Researcher: How does a small protein grip a helical surface where acids and lysines crowd around a few greasy side chains? The target is bacterial phosphoribosyl-ATP pyrophosphatase: MLSDLYEEIKLRKTQPKEGSYTNYLFEKGLDKILKKVGEETTEVVIAAKNNNEELISEITDLTYHLLVLLAEKDIPLEDIKQELQSREGKLSKTSDRKEINDL

The starting minibinder is: GKATRRDWERLLRRFVRLMVPPSEREEVLRIARRLLDKYYPRIEGHSYSDAIIVARQMVAQARLMYLLGDYGDDDDDEEYRRNFNQ

Predicted structure:
């Protein structure tokens, strides 16, 4: 499902389509896409304090825009998969975490 | 109790002072207040502790918008979000 969505997003870079939101984002460029990622992140934070239905919607929007960002930078989705896989054995140890001091 | 509109304004000013270089503060705060107006229908019932979290995020978003120079056309973007078949 996500890989199919990513392939569809990439098609808009090479096969522009009138009225396409994805096309609009690529036409505006990297900075517009980054602004949308920031906006959707804020909306996820808001929705998490409201309800799960809203949260699912905003996470979906953020996920979509992250895929657009990957496509804008020509990063294969496989690279993300491999990075997550490389961390799989390392994420199980919470006792090794440093204290978070960005409060 | 829920955070008042005045609480939100104070939190934005505080986080701008904490997170934003002085030369950017006036414009970043202007953007952050516009974001507050935009989001207020969805956040007006938040507690003060939740408002701290959300206001910090709004300032981060506002500074991003300031640095990128694109903070005036978000309404059109919202009309396309319902559908990914582009």
């Amino acid at each position: 499902m996500l890989s199919d969505l990513y392939e569809e997003i990439k098609l808009r870079k090479t096969q522009p389509k009138e009225g396409s939101y994805t096309n609009y984002l690529f036409e505006k460029g990297l900075d517009k896409i980054l602004k949308k990622v920031g906006e959707e992140t804020t909306e996820v934070v808001i929705a998490a304090k409201n309800n799960n239905e809203e949260l699912i919607s905003e996470i979906t929007d953020l996920t979509y825009h992250l895929l657009v960002l990957l496509a804008e930078k020509d990063i294969p989705l496989e690279d993300i998969k491999q990075e997550l896989q490389s961390r799989e054995g390392k994420l199980s140890k919470t006792s090794d975490r440093k204290e978070i001091n960005d409060l | 109790g829920k955070a008042t509109r005045r609480d939100w304004e104070r939190l934005l000013r505080r986080f701008v002072r904490l997170m934003v270089p002085p030369s950017e503060r006036e414009e970043v705060l202007r953007i952050a207040r516009r974001l507050l107006d935009k989001y207020y229908p969805r956040i007006e019932g938040h507690s003060y502790s939740d408002a701290i979290i959300v206001a910090r995020q709004m300032v981060a978003q506002a500074r991003l918008m300031y640095l990128l120079g694109d903070y005036g056309d978000d309404d059109d973007d919202e009309e396309y979000r319902r559908n990914f078949n582009q």

Modeller: It has to match charges while covering the nonpolar patches. All structures and outcomes here are computed, so effects on binding are plausible guesses and not measurements.

Researcher: Each mutant is compared with the parent, the best binder so far. What about tryptophan in place of Asp70 and methionine in place of Arg81?

Modeller: Predicted affinity is far lower. Loop residue 70 loses its salt bridge to target Lys32, and residue 81 in helix 4 loses those to target Glu40, Glu43, Glu58 and Asp61. Either neutralization could be responsible.

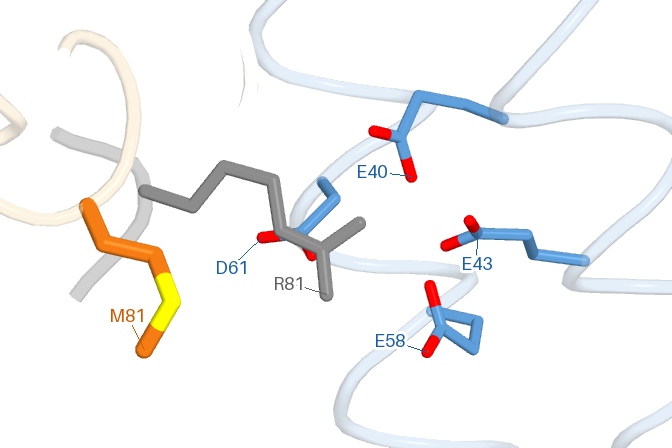
Methionine in place of Arg81 near target Glu40, Glu43, Glu58 and Asp61, with the old side chain gray, the new orange and the target blue. In every panel, a dashed line is a polar contact in that particular model; some don't hold up in repeat predictions, and the text doesn't count them.

Researcher: Leucine in place of His46 and proline in place of Asp73?

Modeller: This scores level with the parent, which stays. Leucine still rests against target Lys49. These loop swaps remove a hydrogen bond to target Asn50 and a salt bridge to target Lys32, so both seem dispensable.

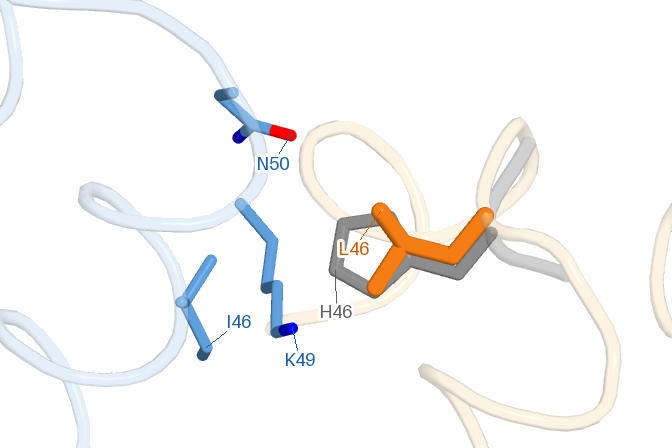
Leucine in place of His46, beside target Lys49 and Asn50.

Researcher: Histidine in place of Asn83 and threonine in place of Gln86?

Modeller: The pair is expected to enhance affinity and is kept. Residue 83 makes no lasting contact either way. Terminal Thr86 retains the backbone hydrogen bond to target Ser20, adds one to target Arg12 and touches target Glu8 and Ile9, perhaps anchoring the tail.

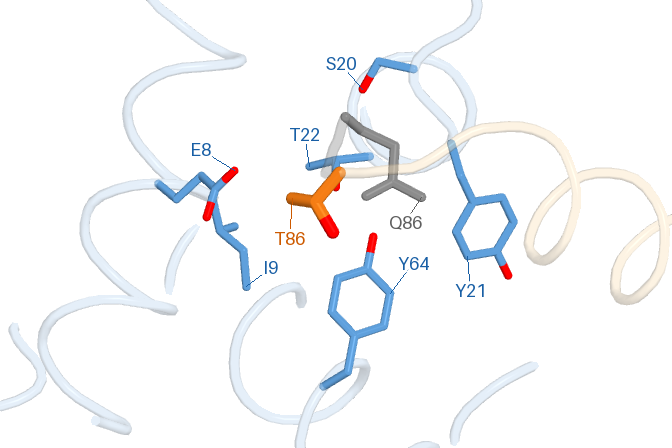
Threonine in place of Gln86, near target Glu8, Ile9 and Ser20.

Researcher: Methionine in place of Glu27, phenylalanine in place of Glu79 and arginine in place of Tyr80?

Modeller: This scores above the parent and replaces it. The contacts don't explain why: no new side chain holds the target, and residue 80 stops packing against target Tyr21 and Tyr24.

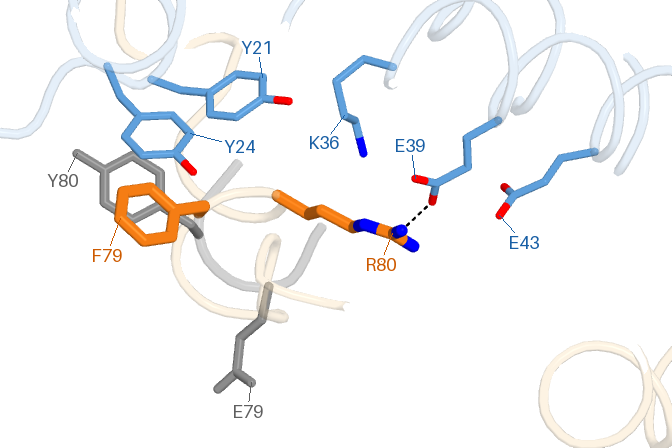
Arginine in place of Tyr80 and phenylalanine in place of Glu79, near target Tyr21 and Tyr24, with the old binder overlaid on the new pose.

Researcher: Valine in place of Ile53, phenylalanine in place of Leu68 and alanine in place of Asp74?

Modeller: They are predicted to destabilize the complex greatly, so the parent stands. Alanine forfeits the loop's salt bridges from position 74 to target Lys32 and Lys35. In helix 3, residue 68 trades target Lys35 for Leu34, while residue 53 remains marginal.

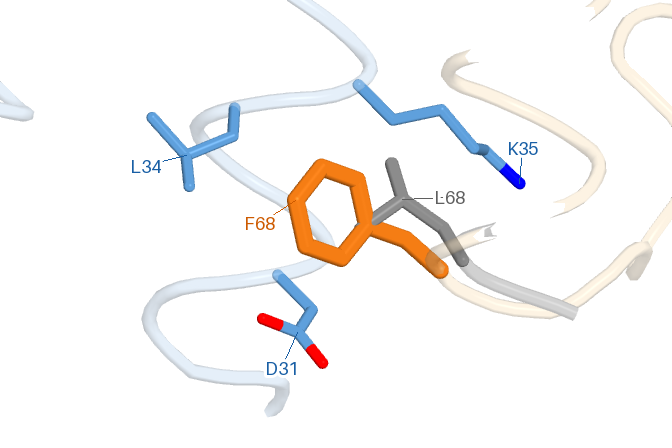
Phenylalanine in place of Leu68, beside target Asp31, Leu34 and Lys35.

Researcher: Valine in place of Arg42, tryptophan in place of His46 and leucine in place of Gln57?

Modeller: The mutant scores far below the parent, with no reliable docking arrangement. In the parent, Arg42 in helix 2 pairs with target Glu43, Glu54 and Glu58, while His46 and Gln57 hydrogen-bond to target Asn50 and Thr42 respectively. Removing so much polar recognition together may be the cause.

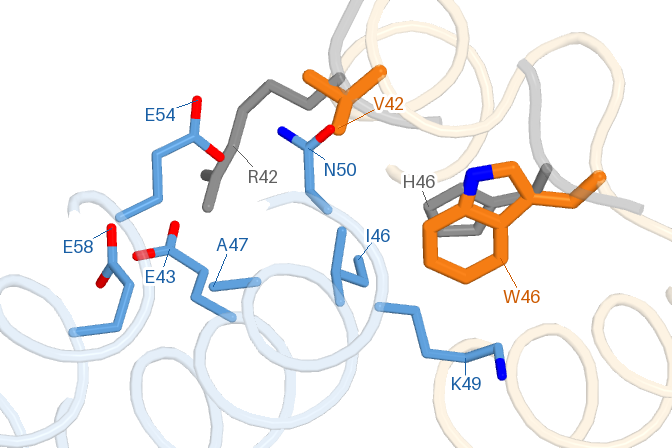
Valine in place of Arg42 and tryptophan in place of His46, with target Glu43, Asn50, Glu54 and Glu58.

Researcher: Tryptophan in place of Tyr40 and histidine in place of Arg63?

Modeller: Predicted affinity is higher, and both are carried forward. Neither helical position contacts the target steadily, before or after, so the interface offers no explanation.

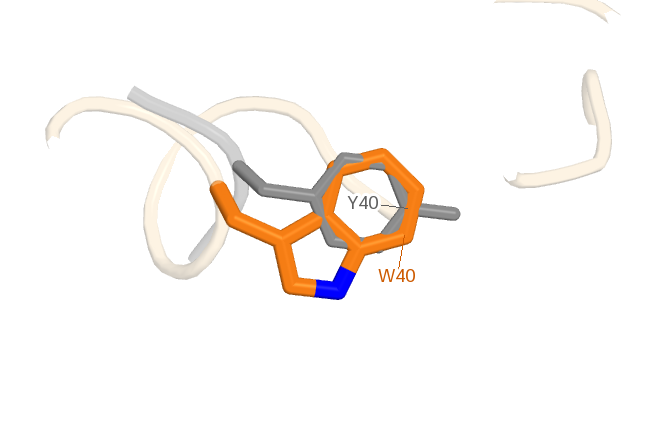
Tryptophan in place of Tyr40, with no target residue close enough to draw.

Researcher: Leucine in place of Asp50 and tyrosine in place of Arg81?

Modeller: These are expected to reduce affinity sharply and are dropped. Leucine in helix 3 touches target Lys49 but cannot pair with its charge. Tyrosine loses arginine's salt bridges to target Glu40 and Asp61 and its packing against target Tyr21 and His65. Either could matter.

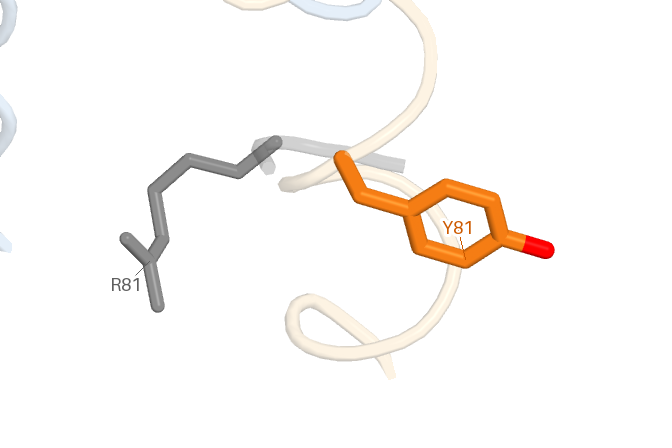
Tyrosine in place of Arg81, with the old binder overlaid on the new pose and no target residue nearby.

Researcher: Isoleucine in place of Lys38 and phenylalanine in place of Leu68?

Modeller: Predicted affinity is much lower than the parent's. Helix 2 loses its salt bridge to target Glu39. Phenylalanine again misses target Lys35, and binder Asp70 loses its backbone hydrogen bond to that lysine, suggesting the ring disturbs the neighboring loop.

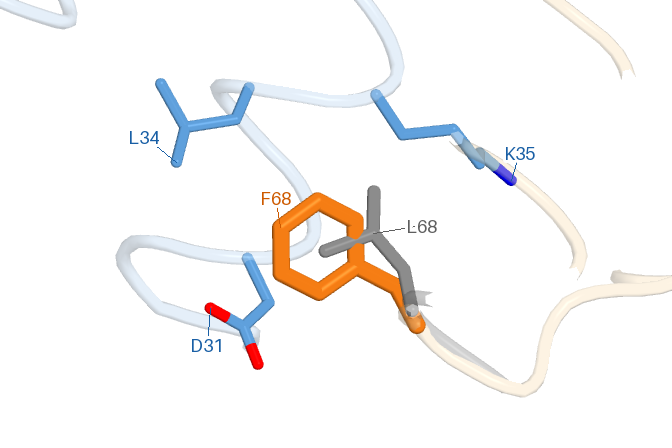
Phenylalanine in place of Leu68, with target Asp31, Leu34 and Lys35.

Researcher: Threonine in place of Gln61 and tryptophan in place of Thr86?

Modeller: This scores below the parent and is set aside. Thr61 preserves the hydrogen bond to target Thr42, and tryptophan turns a glancing contact into packing against target Tyr21 and Tyr64. But the binder shifts, breaking bonds from its Lys38, Gln57 and Asp77, which may outweigh the gains.

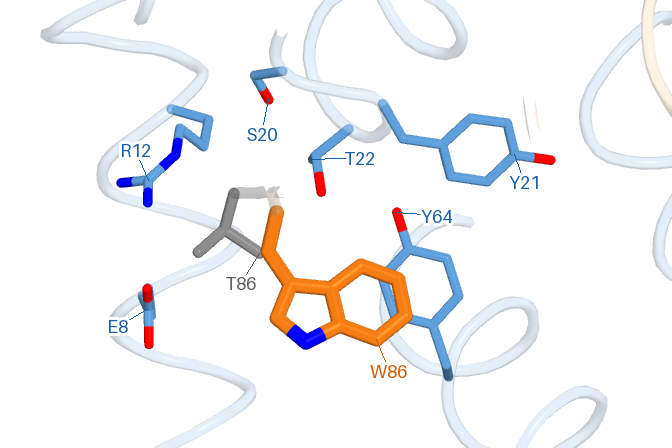
Tryptophan in place of Thr86, near target Tyr21 and Tyr64.

Researcher: Phenylalanine in place of Leu68 and alanine in place of Arg80?

Modeller: The parent stays, as these are predicted to destabilize the complex markedly. Alanine settles against target Tyr21, which arginine only grazed, but residue 68 and binder Asp70 lose the same contacts with target Lys35. That recurring pattern casts suspicion on phenylalanine, though it never appears alone.

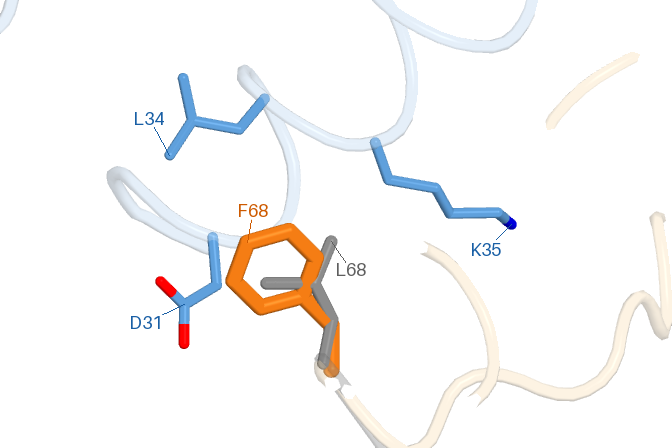
Phenylalanine in place of Leu68, next to target Asp31, Leu34 and Lys35.

Researcher: Lysine in place of Met65, glycine in place of Leu68 and phenylalanine in place of Tyr71?

Modeller: Predicted affinity is far lower, so none is kept. Met65 and Leu68 both cushion target Lys35, and their replacements hardly reach it. Lysine brings a like charge, and glycine has no side chain to cover target Leu34. Residue 71 stays out of contact.

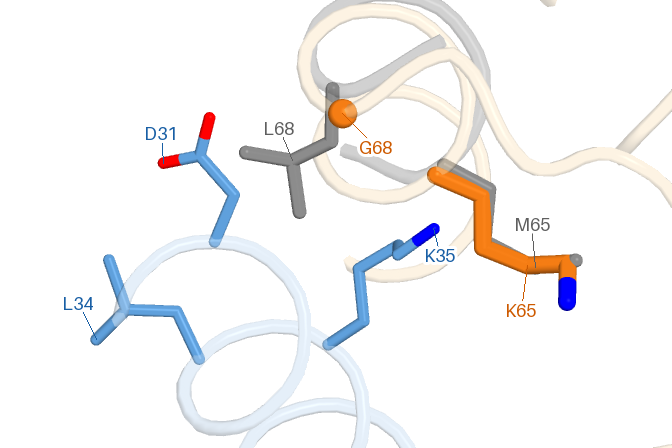
Glycine in place of Leu68 and lysine in place of Met65, near target Leu34 and Lys35.

Researcher: Lysine in place of Asp70 and histidine in place of Glu78?

Modeller: This scores well below the parent. Asp70 bridges target Lys32 and Lys35, whereas lysine contacts neither, plausibly through repulsion. Histidine removes an acid from beside target Glu39, but any relief is evidently insufficient.

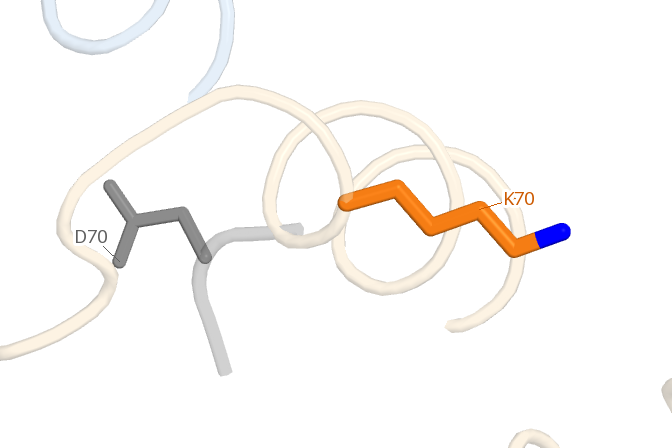
Lysine in place of Asp70, with the old binder overlaid on the new pose and no target residue nearby.

Researcher: Histidine in place of Arg81 and tryptophan in place of Phe84?

Modeller: Predicted affinity is about unchanged, and the parent remains. Histidine loses all of arginine's contacts, including an unfavorable approach to target Lys36. Tryptophan extends the tail's packing from target Tyr64 to Tyr21, Thr60 and Asp61, possibly compensating.

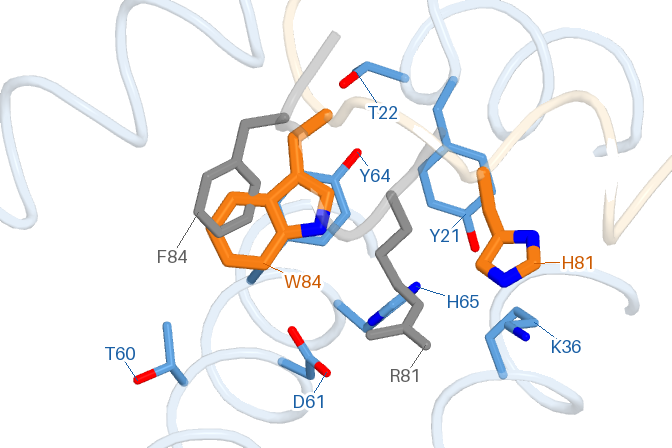
Tryptophan in place of Phe84 and histidine in place of Arg81, near target Tyr21, Asp61 and Tyr64.

Researcher: Glutamine in place of Arg42, asparagine in place of Gln61 and glutamine in place of Arg81?

Modeller: They are expected to reduce affinity and are not kept. Both arginines' salt bridges vanish, although Gln42 retains the backbone hydrogen bond to target Asn50. The shorter Asn61 touches target Thr42 without hydrogen-bonding to it.

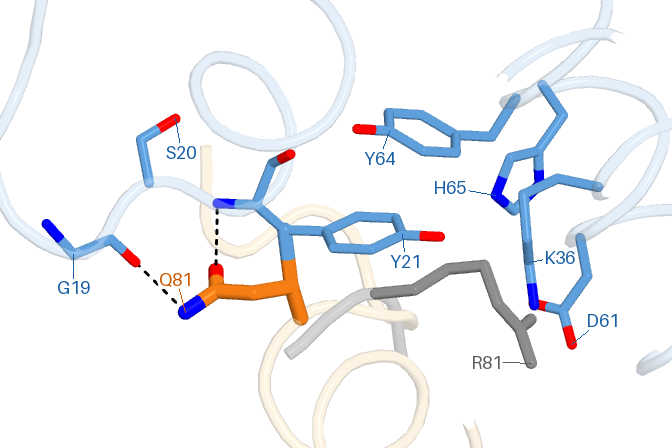
Glutamine in place of Arg81, near target Tyr21, Asp61 and His65.

Researcher: Phenylalanine in place of Tyr39, valine in place of Leu64 and glutamine in place of Glu78?

Modeller: The mutant scores far below the parent, for no obvious local reason. Phenylalanine covers target Thr42, Glu43 and Ile46 as tyrosine did, valine loses only faint contacts, and glutamine removes a repulsion. Elsewhere, binder Asp70 and Asp77 lose hydrogen bonds.

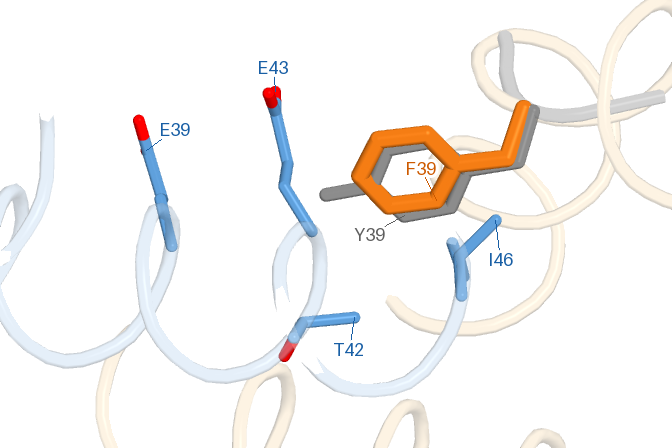
Phenylalanine in place of Tyr39, against target Thr42, Glu43 and Ile46.

Researcher: Glutamine in place of Arg81 and histidine in place of Asn85?

Modeller: This scores about even, leaving the parent in place. Glutamine keeps the packing against target Tyr21 and His65 and hydrogen-bonds to target Glu40, while histidine reaches target Leu5. Charge at 81 therefore seems optional, which points to position 42 or 61 in the earlier Gln81 mutant.

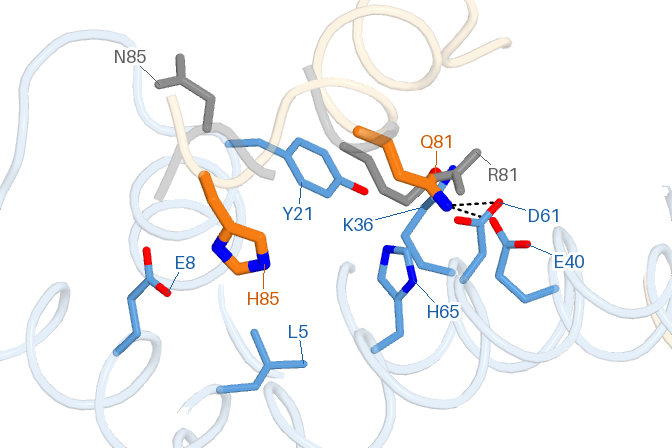
Glutamine in place of Arg81 and histidine in place of Asn85, near target Leu5, Tyr21, Glu40 and His65.

Researcher: Which design is best overall?

Modeller: The one with Met27, Trp40, His63, Phe79, Arg80, His83 and Thr86, which scores far above the start and has a confidently predicted interface: GKATRRDWERLLRRFVRLMVPPSEREMVLRIARRLLDKYWPRIEGHSYSDAIIVARQMVAQAHLMYLLGDYGDDDDDEFRRRHFNT

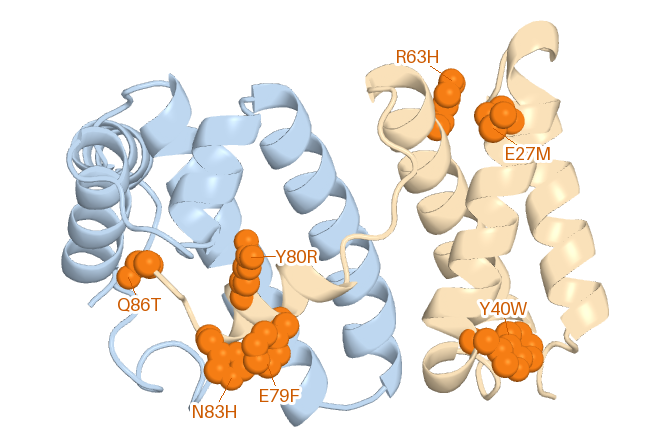
The final complex, with the target pale blue, the binder pale orange and the changed side chains as orange spheres.

Researcher: What does this target want from a binder?

Modeller: The predictions favor keeping complementary charges: binder Arg42 and Lys38 against target glutamates, and binder Asp50, Asp70 and Asp74 against target lysines. Binder Tyr39, Ile43 and Val54 supply nonpolar cover for target Ile46, Gln57 and Gln61 offer hydrogen bonds to target Thr42, and flexible, greasy Met65 and Leu68 cradle target Lys35. Binder positions 46, 73 and 81 tolerate some change. Avoid phenylalanine or glycine at 68, positive charge at 65 or 70, and removing the acids that pair with target Lys35 and Lys49. Because the swaps come in groups, each of these preferences is an inference.